# Nanobody mutations against Ivy

The target is inhibitor of vertebrate lysozyme (Ivy) from the Cyanobacteriota/Melainabacteria group.

Target sequence: MKTIKAFAVLGLLSILNACSGSAVAAENYPFEIKKANRAALRTYQKIVPATYMAMPWIYTLEGTSPPMSITKFKGKDFYYGSVCMPHNCGGNTVIFLIAKDASSAYGLLCSDSLTKGKEVEFGAHDDAAKKLMEKQLAN

Starting nanobody, numbered sequentially like the target: QVQLVESGGALVQPGGSLRLSCAASGFTSNDYPLRWYRQAPGKEREWVAGMYVPTGYKSYEDSVKGRFTISRDDARNTVYLQMNSLKPEDTAVYYCNVFTDDDYWGQGTQVTVSS

Computed backbone of the complex, before any changes:
């Protein structure tokens, strides 16, 4: 009885720690990468075509987005997510894979207004990265 | 020392025009986008227009296309935002922004559009 109450209290502390870790880590949304991991963002920025550099939702991932995830890709942890054009999310999306160790990045832009609905890859072509990013478009 | 200084904000009537200026100094290169943002009271700051300085490539948020024009004076390292056909919803503090290794913001200039 008393030991069970102690486990329940520790369980609540564990829940609080998990919530605190996930919410306060400031790596839940794409726009937070700029402050949380500047080196990783810079690796992504190097592959962004110049024509899109003035657009914050593409260049700094500062746009409308759901929470991003961390995924294993090629043996490393990657930020994996999407950002859409503010006020025009339908058909205007960039998807990214950015290594947390800043070693590599991939991007996929599909935009009615910018690419006429065609997929445009950022950086070097990679079949596995492209397929993983295309899953965000299907959602 | 990097500095961005906005100017040109004023009170104007609907349908009027203003030109905002952003003077940039202290940057070691011009390899960066320069962007205009605005923030209305009680709202989040929003992107309005931008230019990638080396190429002069320009982009605009949809609600300002055809009314606002971004341009640059290379000799003075100054970027302008020409705002035409102003509407009450354009009322905001306007900021210029440069992102290089960090975000650099000006102090802002107030634009008020009211009859």
């Amino acid at each position: 009885m008393k030991t069970i109450k102690a486990f329940a209290v520790l369980g609540l502390l564990s829940i609080l720690n998990a919530c605190s870790g996930s919410a306060v880590a400031a790596e839940n949304y794409p726009f937070e990468i700029k402050k949380a991991n500047r080196a990783a963002l810079r690796t992504y920025q190097k592959i962004v075509p110049a024509t899109y550099m003035a657009m914050p939702w593409i260049y700094t991932l500062e746009g409308t987005s759901p929470p991003m995830s961390i995924t294993k890709f090629k043996g490393k942890d990657f930020y994996y997510g999407s950002v859409c054009m503010p006020h025009n999310c339908g058909g205007n999306t960039v998807i990214f894979l950015i290594a947390k160790d800043a070693s590599s990045a991939y991007g996929l832009l599909c935009s009615d207004s910018l690419t006429k609905g065609k997929e445009v890859e950022f950086g070097a072509h990679d079949d596995a990265a492209k397929k993983l990013m295309e899953k965000q478009l299907a959602n | 020392q990097v500095q961005l200084v906005e100017s040109g904000g004023a009170l104007v009537q609907p349908g009027g025009s203003l030109r905002l200026s952003c003077a940039a100094s202290g940057f070691t290169s011009n390899d960066y986008p320069l962007r205009w943002y605005r923030q209305a009271p009680g709202k989040e700051r929003e992107w309005v227009a931008g230019m990638y300085v080396p190429t002069g490539y320009k982009s605009y948020e949809d609600s300002v296309k055809g009314r606002f024009t971004i341009s640059r004076d290379d000799a003075r390292n100054t970027v302008y935002l020409q705002m035409n056909s102003l509407k009450p919803e354009d009322t905001a503090v306007y900021y210029c922004n440069v992102f290089t290794d960090d975000d650099y913001w000006g102090q802002g200039t107030q634009v008020t559009v009211s009859s």

All structures and binding outcomes here are computed, not measured.

1. Does mutating the binder's Tyr52 to Gln, Asp102 to Trp and Asp103 to Asn damage binding? Prediction: It does, severely, and no reliable pose emerges. In the starting design, which remains the baseline, Tyr52 rests against Ivy's Ala50 and Met53, while the aspartates form salt bridges with Ivy's Arg38 and Lys34. Losing any of these could contribute.

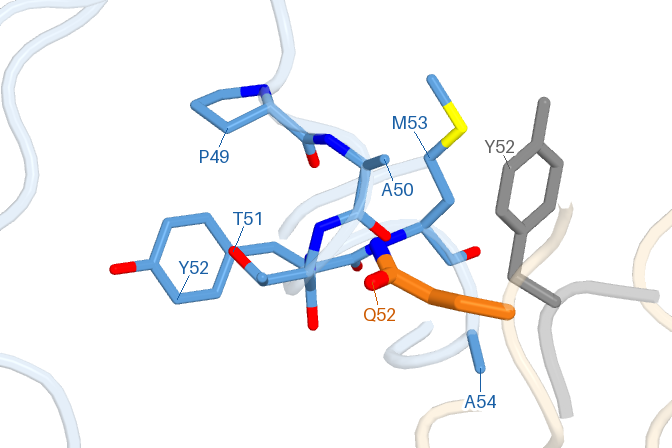
Tyr52 to Gln, overlaid on the baseline pose near Ivy's Ala50 and Met53, with the old side chain gray, the new one orange and target residues blue. In every panel, a dashed line is a polar contact in that particular model; the description keeps to bonds found in a majority of the models.

2. Does Tyr57 to Ile loosen the binder's hold? Prediction: No, the hold is about the same, and the baseline stays. In the CDR2 loop, tyrosine touches Ivy's Thr51, while isoleucine touches both that residue and Ivy's Ala50. The aromatic ring seems dispensable.

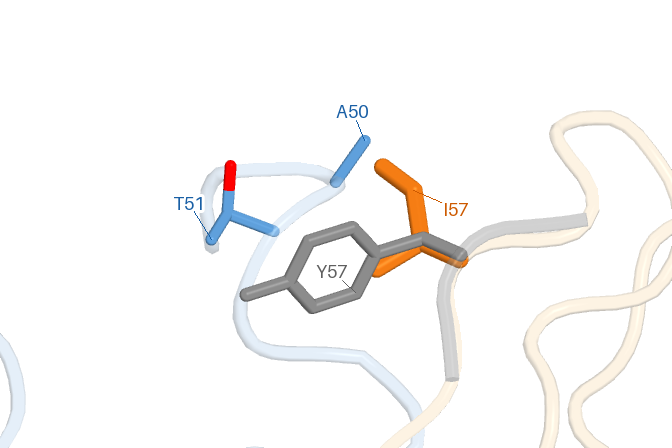
Tyr57 to Ile beside Ivy's Ala50 and Thr51.

3. Do Pro33 to Leu, Arg35 to Asn, Phe99 to Leu and Asp102 to Leu make a better binder? Prediction: No, a far worse one, with no dependable pose. The mutations disturb two loops at once: CDR1, where Pro33 and Arg35 meet Ivy's Tyr59 and Pro56, and CDR3, where Phe99 and Asp102 meet Ivy's Arg38. Their effects cannot be separated.

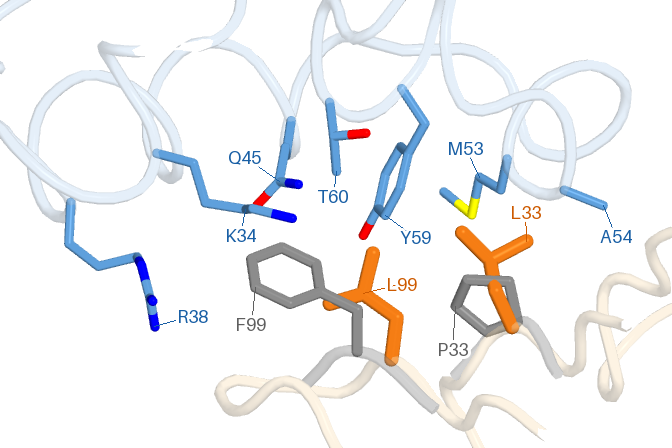
Phe99 to Leu and Pro33 to Leu, overlaid on the baseline pose near Ivy's Lys34, Arg38 and Tyr59.

4. Does the Arg35 to His variant bind more tightly than the baseline? Prediction: No, binding is far weaker and the pose uncertain. Arg35 lies against Ivy's Pro56, close to the like charge of Ivy's Lys34. Histidine should ease that repulsion, but perhaps lacks the reach to preserve the packing.

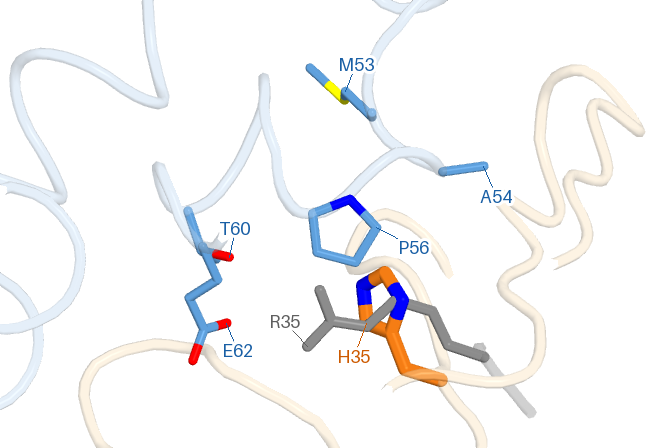
Arg35 to His near Ivy's Pro56, Thr60 and Glu62.

5. Do Val53 to Ala, Thr55 to Asn and Thr100 to Asp damage binding? Prediction: They do; binding suffers. None of the original residues touches Ivy steadily, and Asn55 only grazes Ivy's Ala50 and Thr51. The cost may be indirect, since the binder's Phe99 loses contact with Ivy's Arg38.

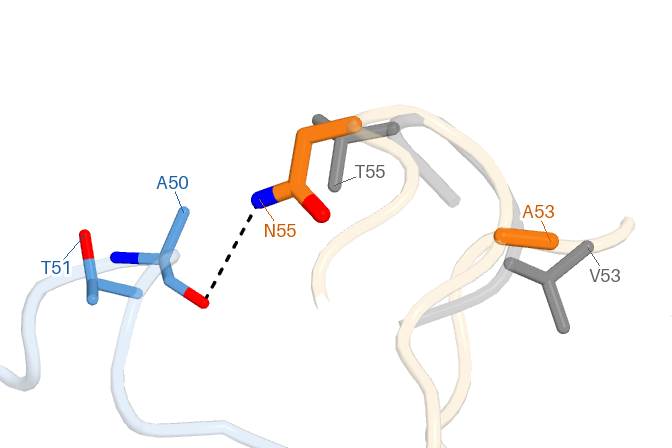
Thr55 to Asn and Val53 to Ala, with Ivy's Ala50 and Thr51.

6. Do Arg35 to Ile, Gly50 to Lys, Tyr57 to Leu and Asp102 to Tyr loosen the hold? Prediction: Yes, greatly, leaving no trustworthy pose. Gly50 in CDR2 just brushes Ivy's Ala54, so lysine may not fit. The variant also gives up Asp102's salt bridge to Ivy's Arg38.

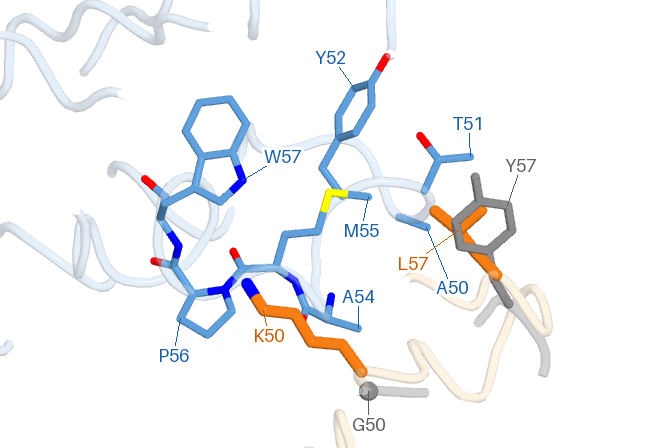
Tyr57 to Leu and Gly50 to Lys, overlaid on the baseline pose near Ivy's Thr51 and Ala54.

7. Does Ser59 to Ala make a better binder? Prediction: Yes, and this variant becomes the baseline. Both side chains at this CDR2 position sit against Ivy's Met55. Dropping the polar hydroxyl plausibly suits that nonpolar neighbor.

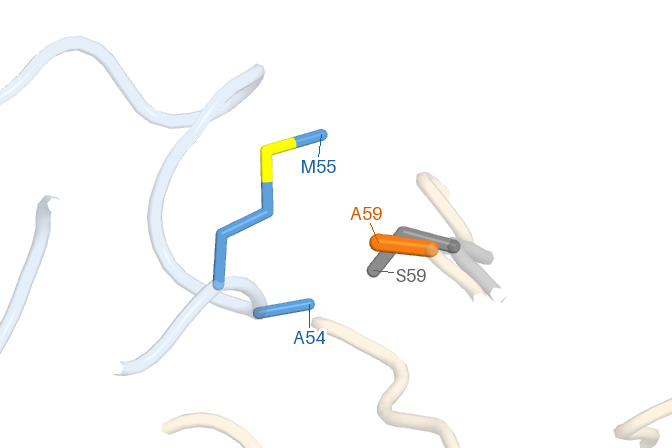
Ser59 to Ala beside Ivy's Ala54 and Met55.

8. Does the variant with Gly50 to Arg, Ala59 to Met, Phe99 to Ala and Asp102 to Tyr bind more tightly? Prediction: No, it binds far more weakly and cannot be placed reliably. Larger residues at binder positions 50 and 59 may crowd Ivy's Ala54 and Met55. Alanine also lacks the ring that Phe99 lays against Ivy's Lys34, Arg38, Leu41 and Thr60.

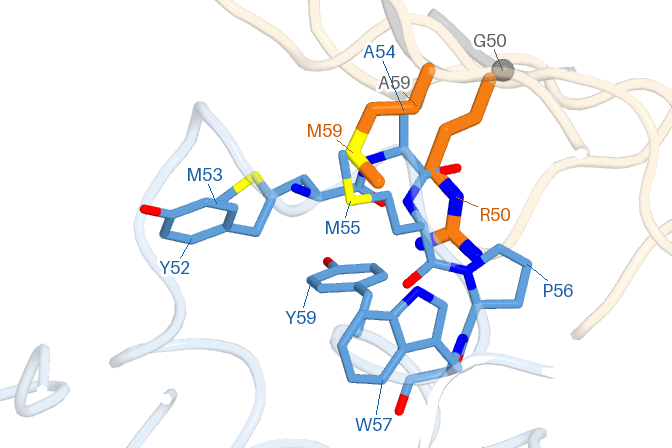
Ala59 to Met and Gly50 to Arg, overlaid on the baseline pose near Ivy's Ala54 and Met55.

9. Does Tyr52 to Leu damage binding? Prediction: It does, badly, and no convincing pose remains. In this baseline, the tyrosine's contact with Ivy's Ala50 and Met53 apparently provides support that the smaller leucine cannot.

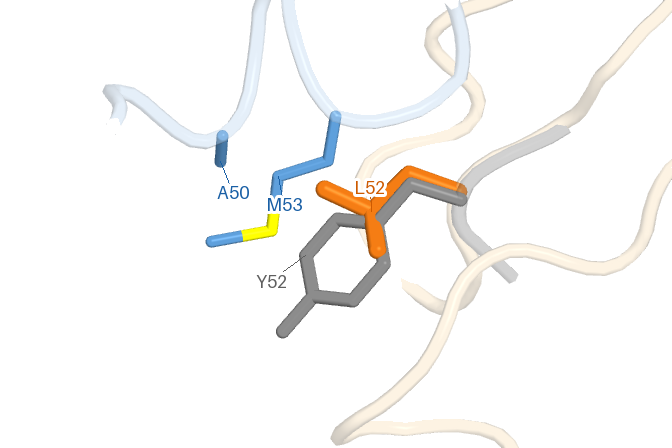
Tyr52 to Leu, overlaid on the baseline pose beside Ivy's Ala50 and Met53.

10. Do Arg35 to Trp, Tyr52 to Leu, Lys58 to Thr and Phe99 to Leu loosen the hold? Prediction: No, it becomes firmer, and all four enter the baseline. In the outgoing baseline, Arg35 touches Ivy's Pro56, hydrogen-bonds to its Thr60 and pairs with its Glu62. Trp35 instead spreads across Ivy's Ala54, Pro56, Tyr59 and Thr60 and hydrogen-bonds to that alanine's backbone. Leu52 keeps tyrosine's partners, Thr58 skims Ivy's Ala54, Leu99 retains only Ivy's Lys34, and Asp101 gains a salt bridge to Ivy's Arg42. Tryptophan's broad packing may explain why Leu52 is now tolerated, but no variant isolates it.

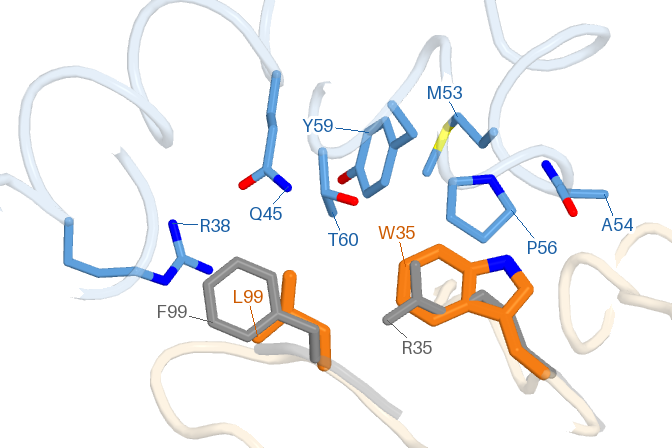
Arg35 to Trp and Phe99 to Leu, with Ivy's Arg38, Ala54, Pro56, Tyr59 and Thr60.

11. Do Gly50 to Ser, Ala59 to Ile, Thr100 to Arg and Asp101 to Met make a better binder? Prediction: No, a much worse one, with an unresolved pose. In the baseline, Thr100 makes a backbone hydrogen bond with Ivy's Arg38, and Asp101 pairs with Ivy's Arg42. Methionine cannot keep that salt bridge, and Ser50 and Ile59 may crowd Ivy's Ala54.

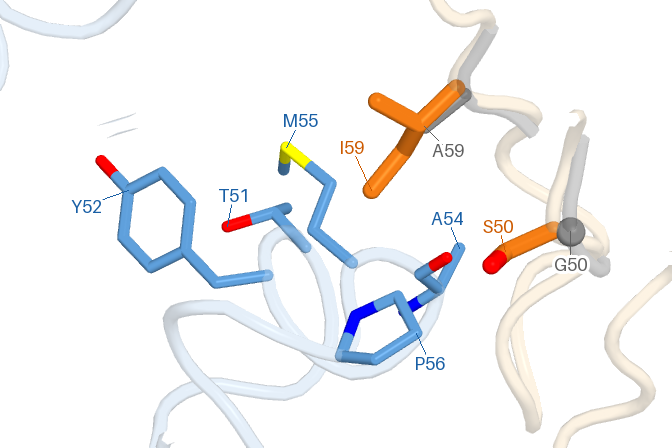
Ala59 to Ile and Gly50 to Ser, overlaid on the baseline pose near Ivy's Ala54 and Met55.

12. Does the variant with Pro33 to Leu, Gly50 to Pro, Thr58 to Lys and Asp101 to Ser bind more tightly? Prediction: No, binding is far weaker, without a clear pose. Possible causes include disturbing Pro33's contact with Ivy's Tyr59, straining the binder's backbone at position 50 and losing the salt bridge to Ivy's Arg42.

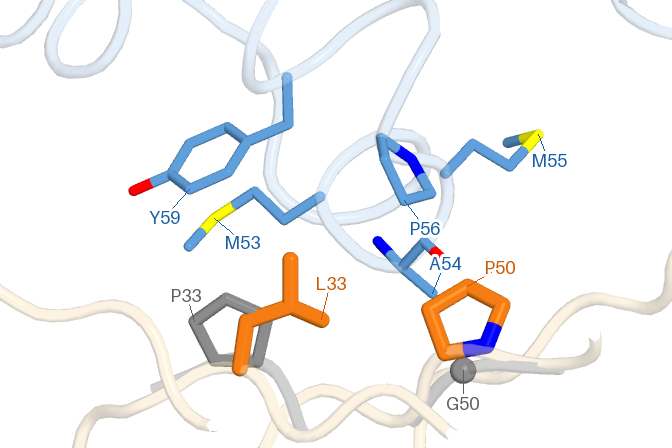
Pro33 to Leu and Gly50 to Pro, overlaid on the baseline pose near Ivy's Ala54 and Tyr59.

13. Does Ser29 to Phe damage binding? Prediction: It does; binding suffers greatly. Neither residue at this CDR1 position contacts Ivy steadily. Elsewhere, Ala59 loses Ivy's Ala54, and Leu99 trades Ivy's Lys34 for its Tyr59. These shifts suggest an indirect effect but hardly explain its size.

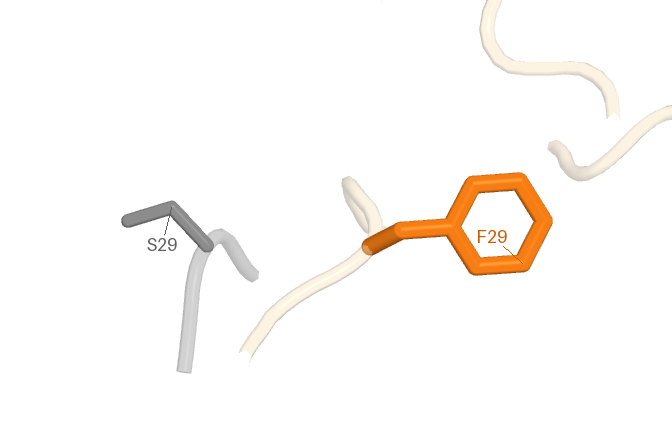
Ser29 to Phe, with the old binder overlaid on the new pose and no Ivy residue close enough to draw.

14. Do Asn30 to Gly, Tyr32 to Asn and Tyr57 to Ile loosen the hold? Prediction: Yes, the hold is reduced. The two CDR1 positions have no lasting target contact before or after. Ile57 keeps Ivy's Ala50 but loses its Thr51, while Asp101 gains a salt bridge to Ivy's Arg38. These mixed changes leave the decline unexplained.

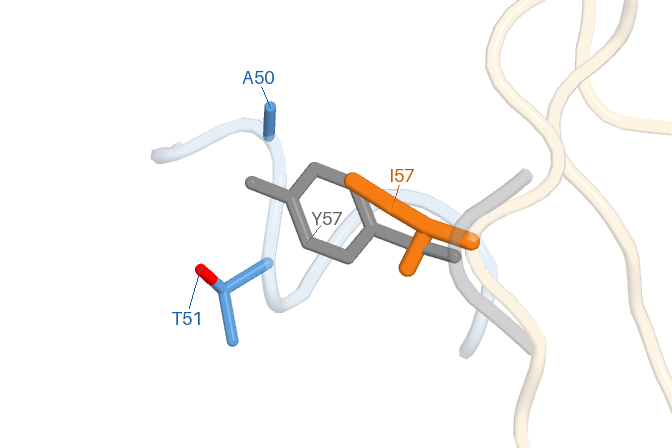
Tyr57 to Ile near Ivy's Ala50 and Thr51.

15. Does Asn30 to Gly alone make a better binder? Prediction: No, it is about the same, and the baseline stays. Neither residue engages Ivy steadily. The previous decline therefore probably involves the other mutations or their combination.

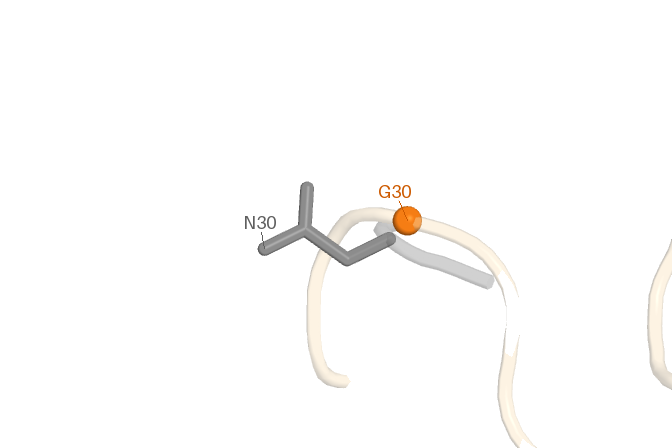
Asn30 to Gly, with no Ivy residue close enough to draw.

16. Does the variant with Asn30 to Gly, Pro54 to Arg and Tyr57 to Ile bind more tightly? Prediction: Yes, it does, and it becomes the baseline. Binder positions 30 and 54 still lack steady target contacts, Ile57 keeps only Ivy's Ala50, and Leu52 now also reaches Ivy's Ala54. Replacing the rigid proline may let CDR2 settle differently, though that mutation is never tested alone.

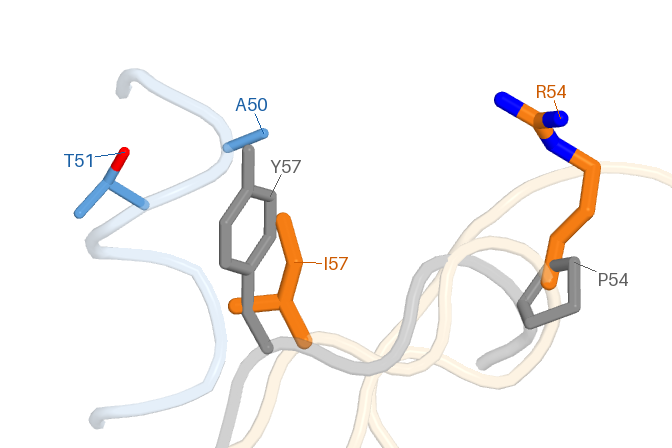
Tyr57 to Ile and Pro54 to Arg, with Ivy's Ala50 and Thr51.

17. Do Asp31 to Ser, Leu52 to Met, Leu99 to Ser and Asp101 to Glu damage binding? Prediction: They do, severely. Ser31 loses a faint contact with Ivy's Met53, Met52 loses Ivy's Ala50, and Ser99 scarcely reaches Ivy's Lys34 and Arg38, where leucine rests. Glu101 preserves the salt bridge to Ivy's Arg42, so lost packing is the likelier cause.

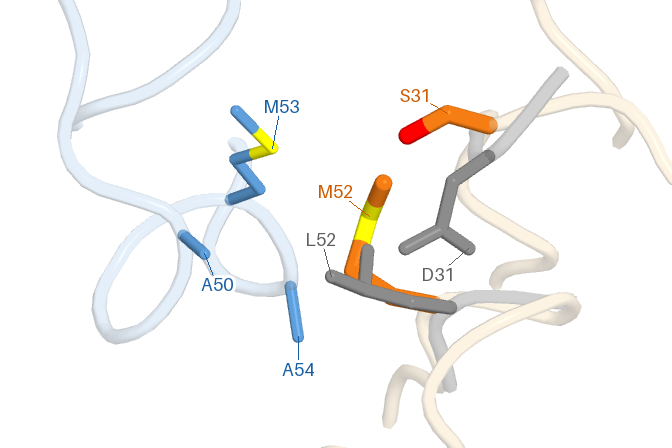
Leu52 to Met and Asp31 to Ser, with Ivy's Ala50, Met53 and Ala54.

The best design is variant 16, which carries forward the mutations of variants 7 and 10. Its interface is modelled with confidence, and it is predicted to bind far better than the starting nanobody.

Final sequence: QVQLVESGGALVQPGGSLRLSCAASGFTSGDYPLWWYRQAPGKEREWVAGMLVRTGITAYEDSVKGRFTISRDDARNTVYLQMNSLKPEDTAVYYCNVLTDDDYWGQGTQVTVSS

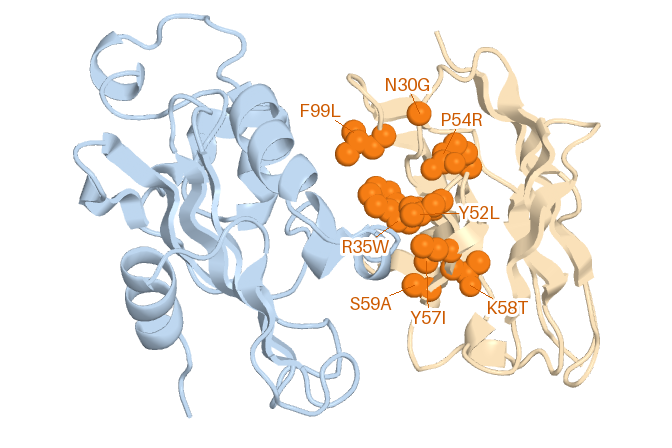
The final complex, with Ivy pale blue, the binder pale orange and side chains that differ from the start as orange spheres.

The predictions favor a largely nonpolar surface against Ivy's stretch from Ala50 to Thr60. The binder's large aromatic Trp35 supplies both packing and a hydrogen bond. Around it, Pro33 meets Ivy's Tyr59, framework Trp47 covers Ivy's Met55 and Pro56, Leu52 and Ile57 meet Ivy's Ala50, and a small Ala59 fits against Ivy's Ala54 and Met55.

They also favor acidic CDR3 residues opposite Ivy's basic helix, with Asp101 facing its Arg42 and Asp103 its Lys34. Binder position 99 appears to need a sizeable nonpolar side chain. Hydrogen bonds link Thr100's backbone to Ivy's Arg38 and framework Asp62 to Ivy's Asn88.

The predictions disfavor binders with His35, Phe29, or Leu52 without its accompanying mutations. Replacing Pro33 or Gly50, putting bulk at position 59 and removing CDR3's negative charges also look risky, although that evidence comes only from combined mutations.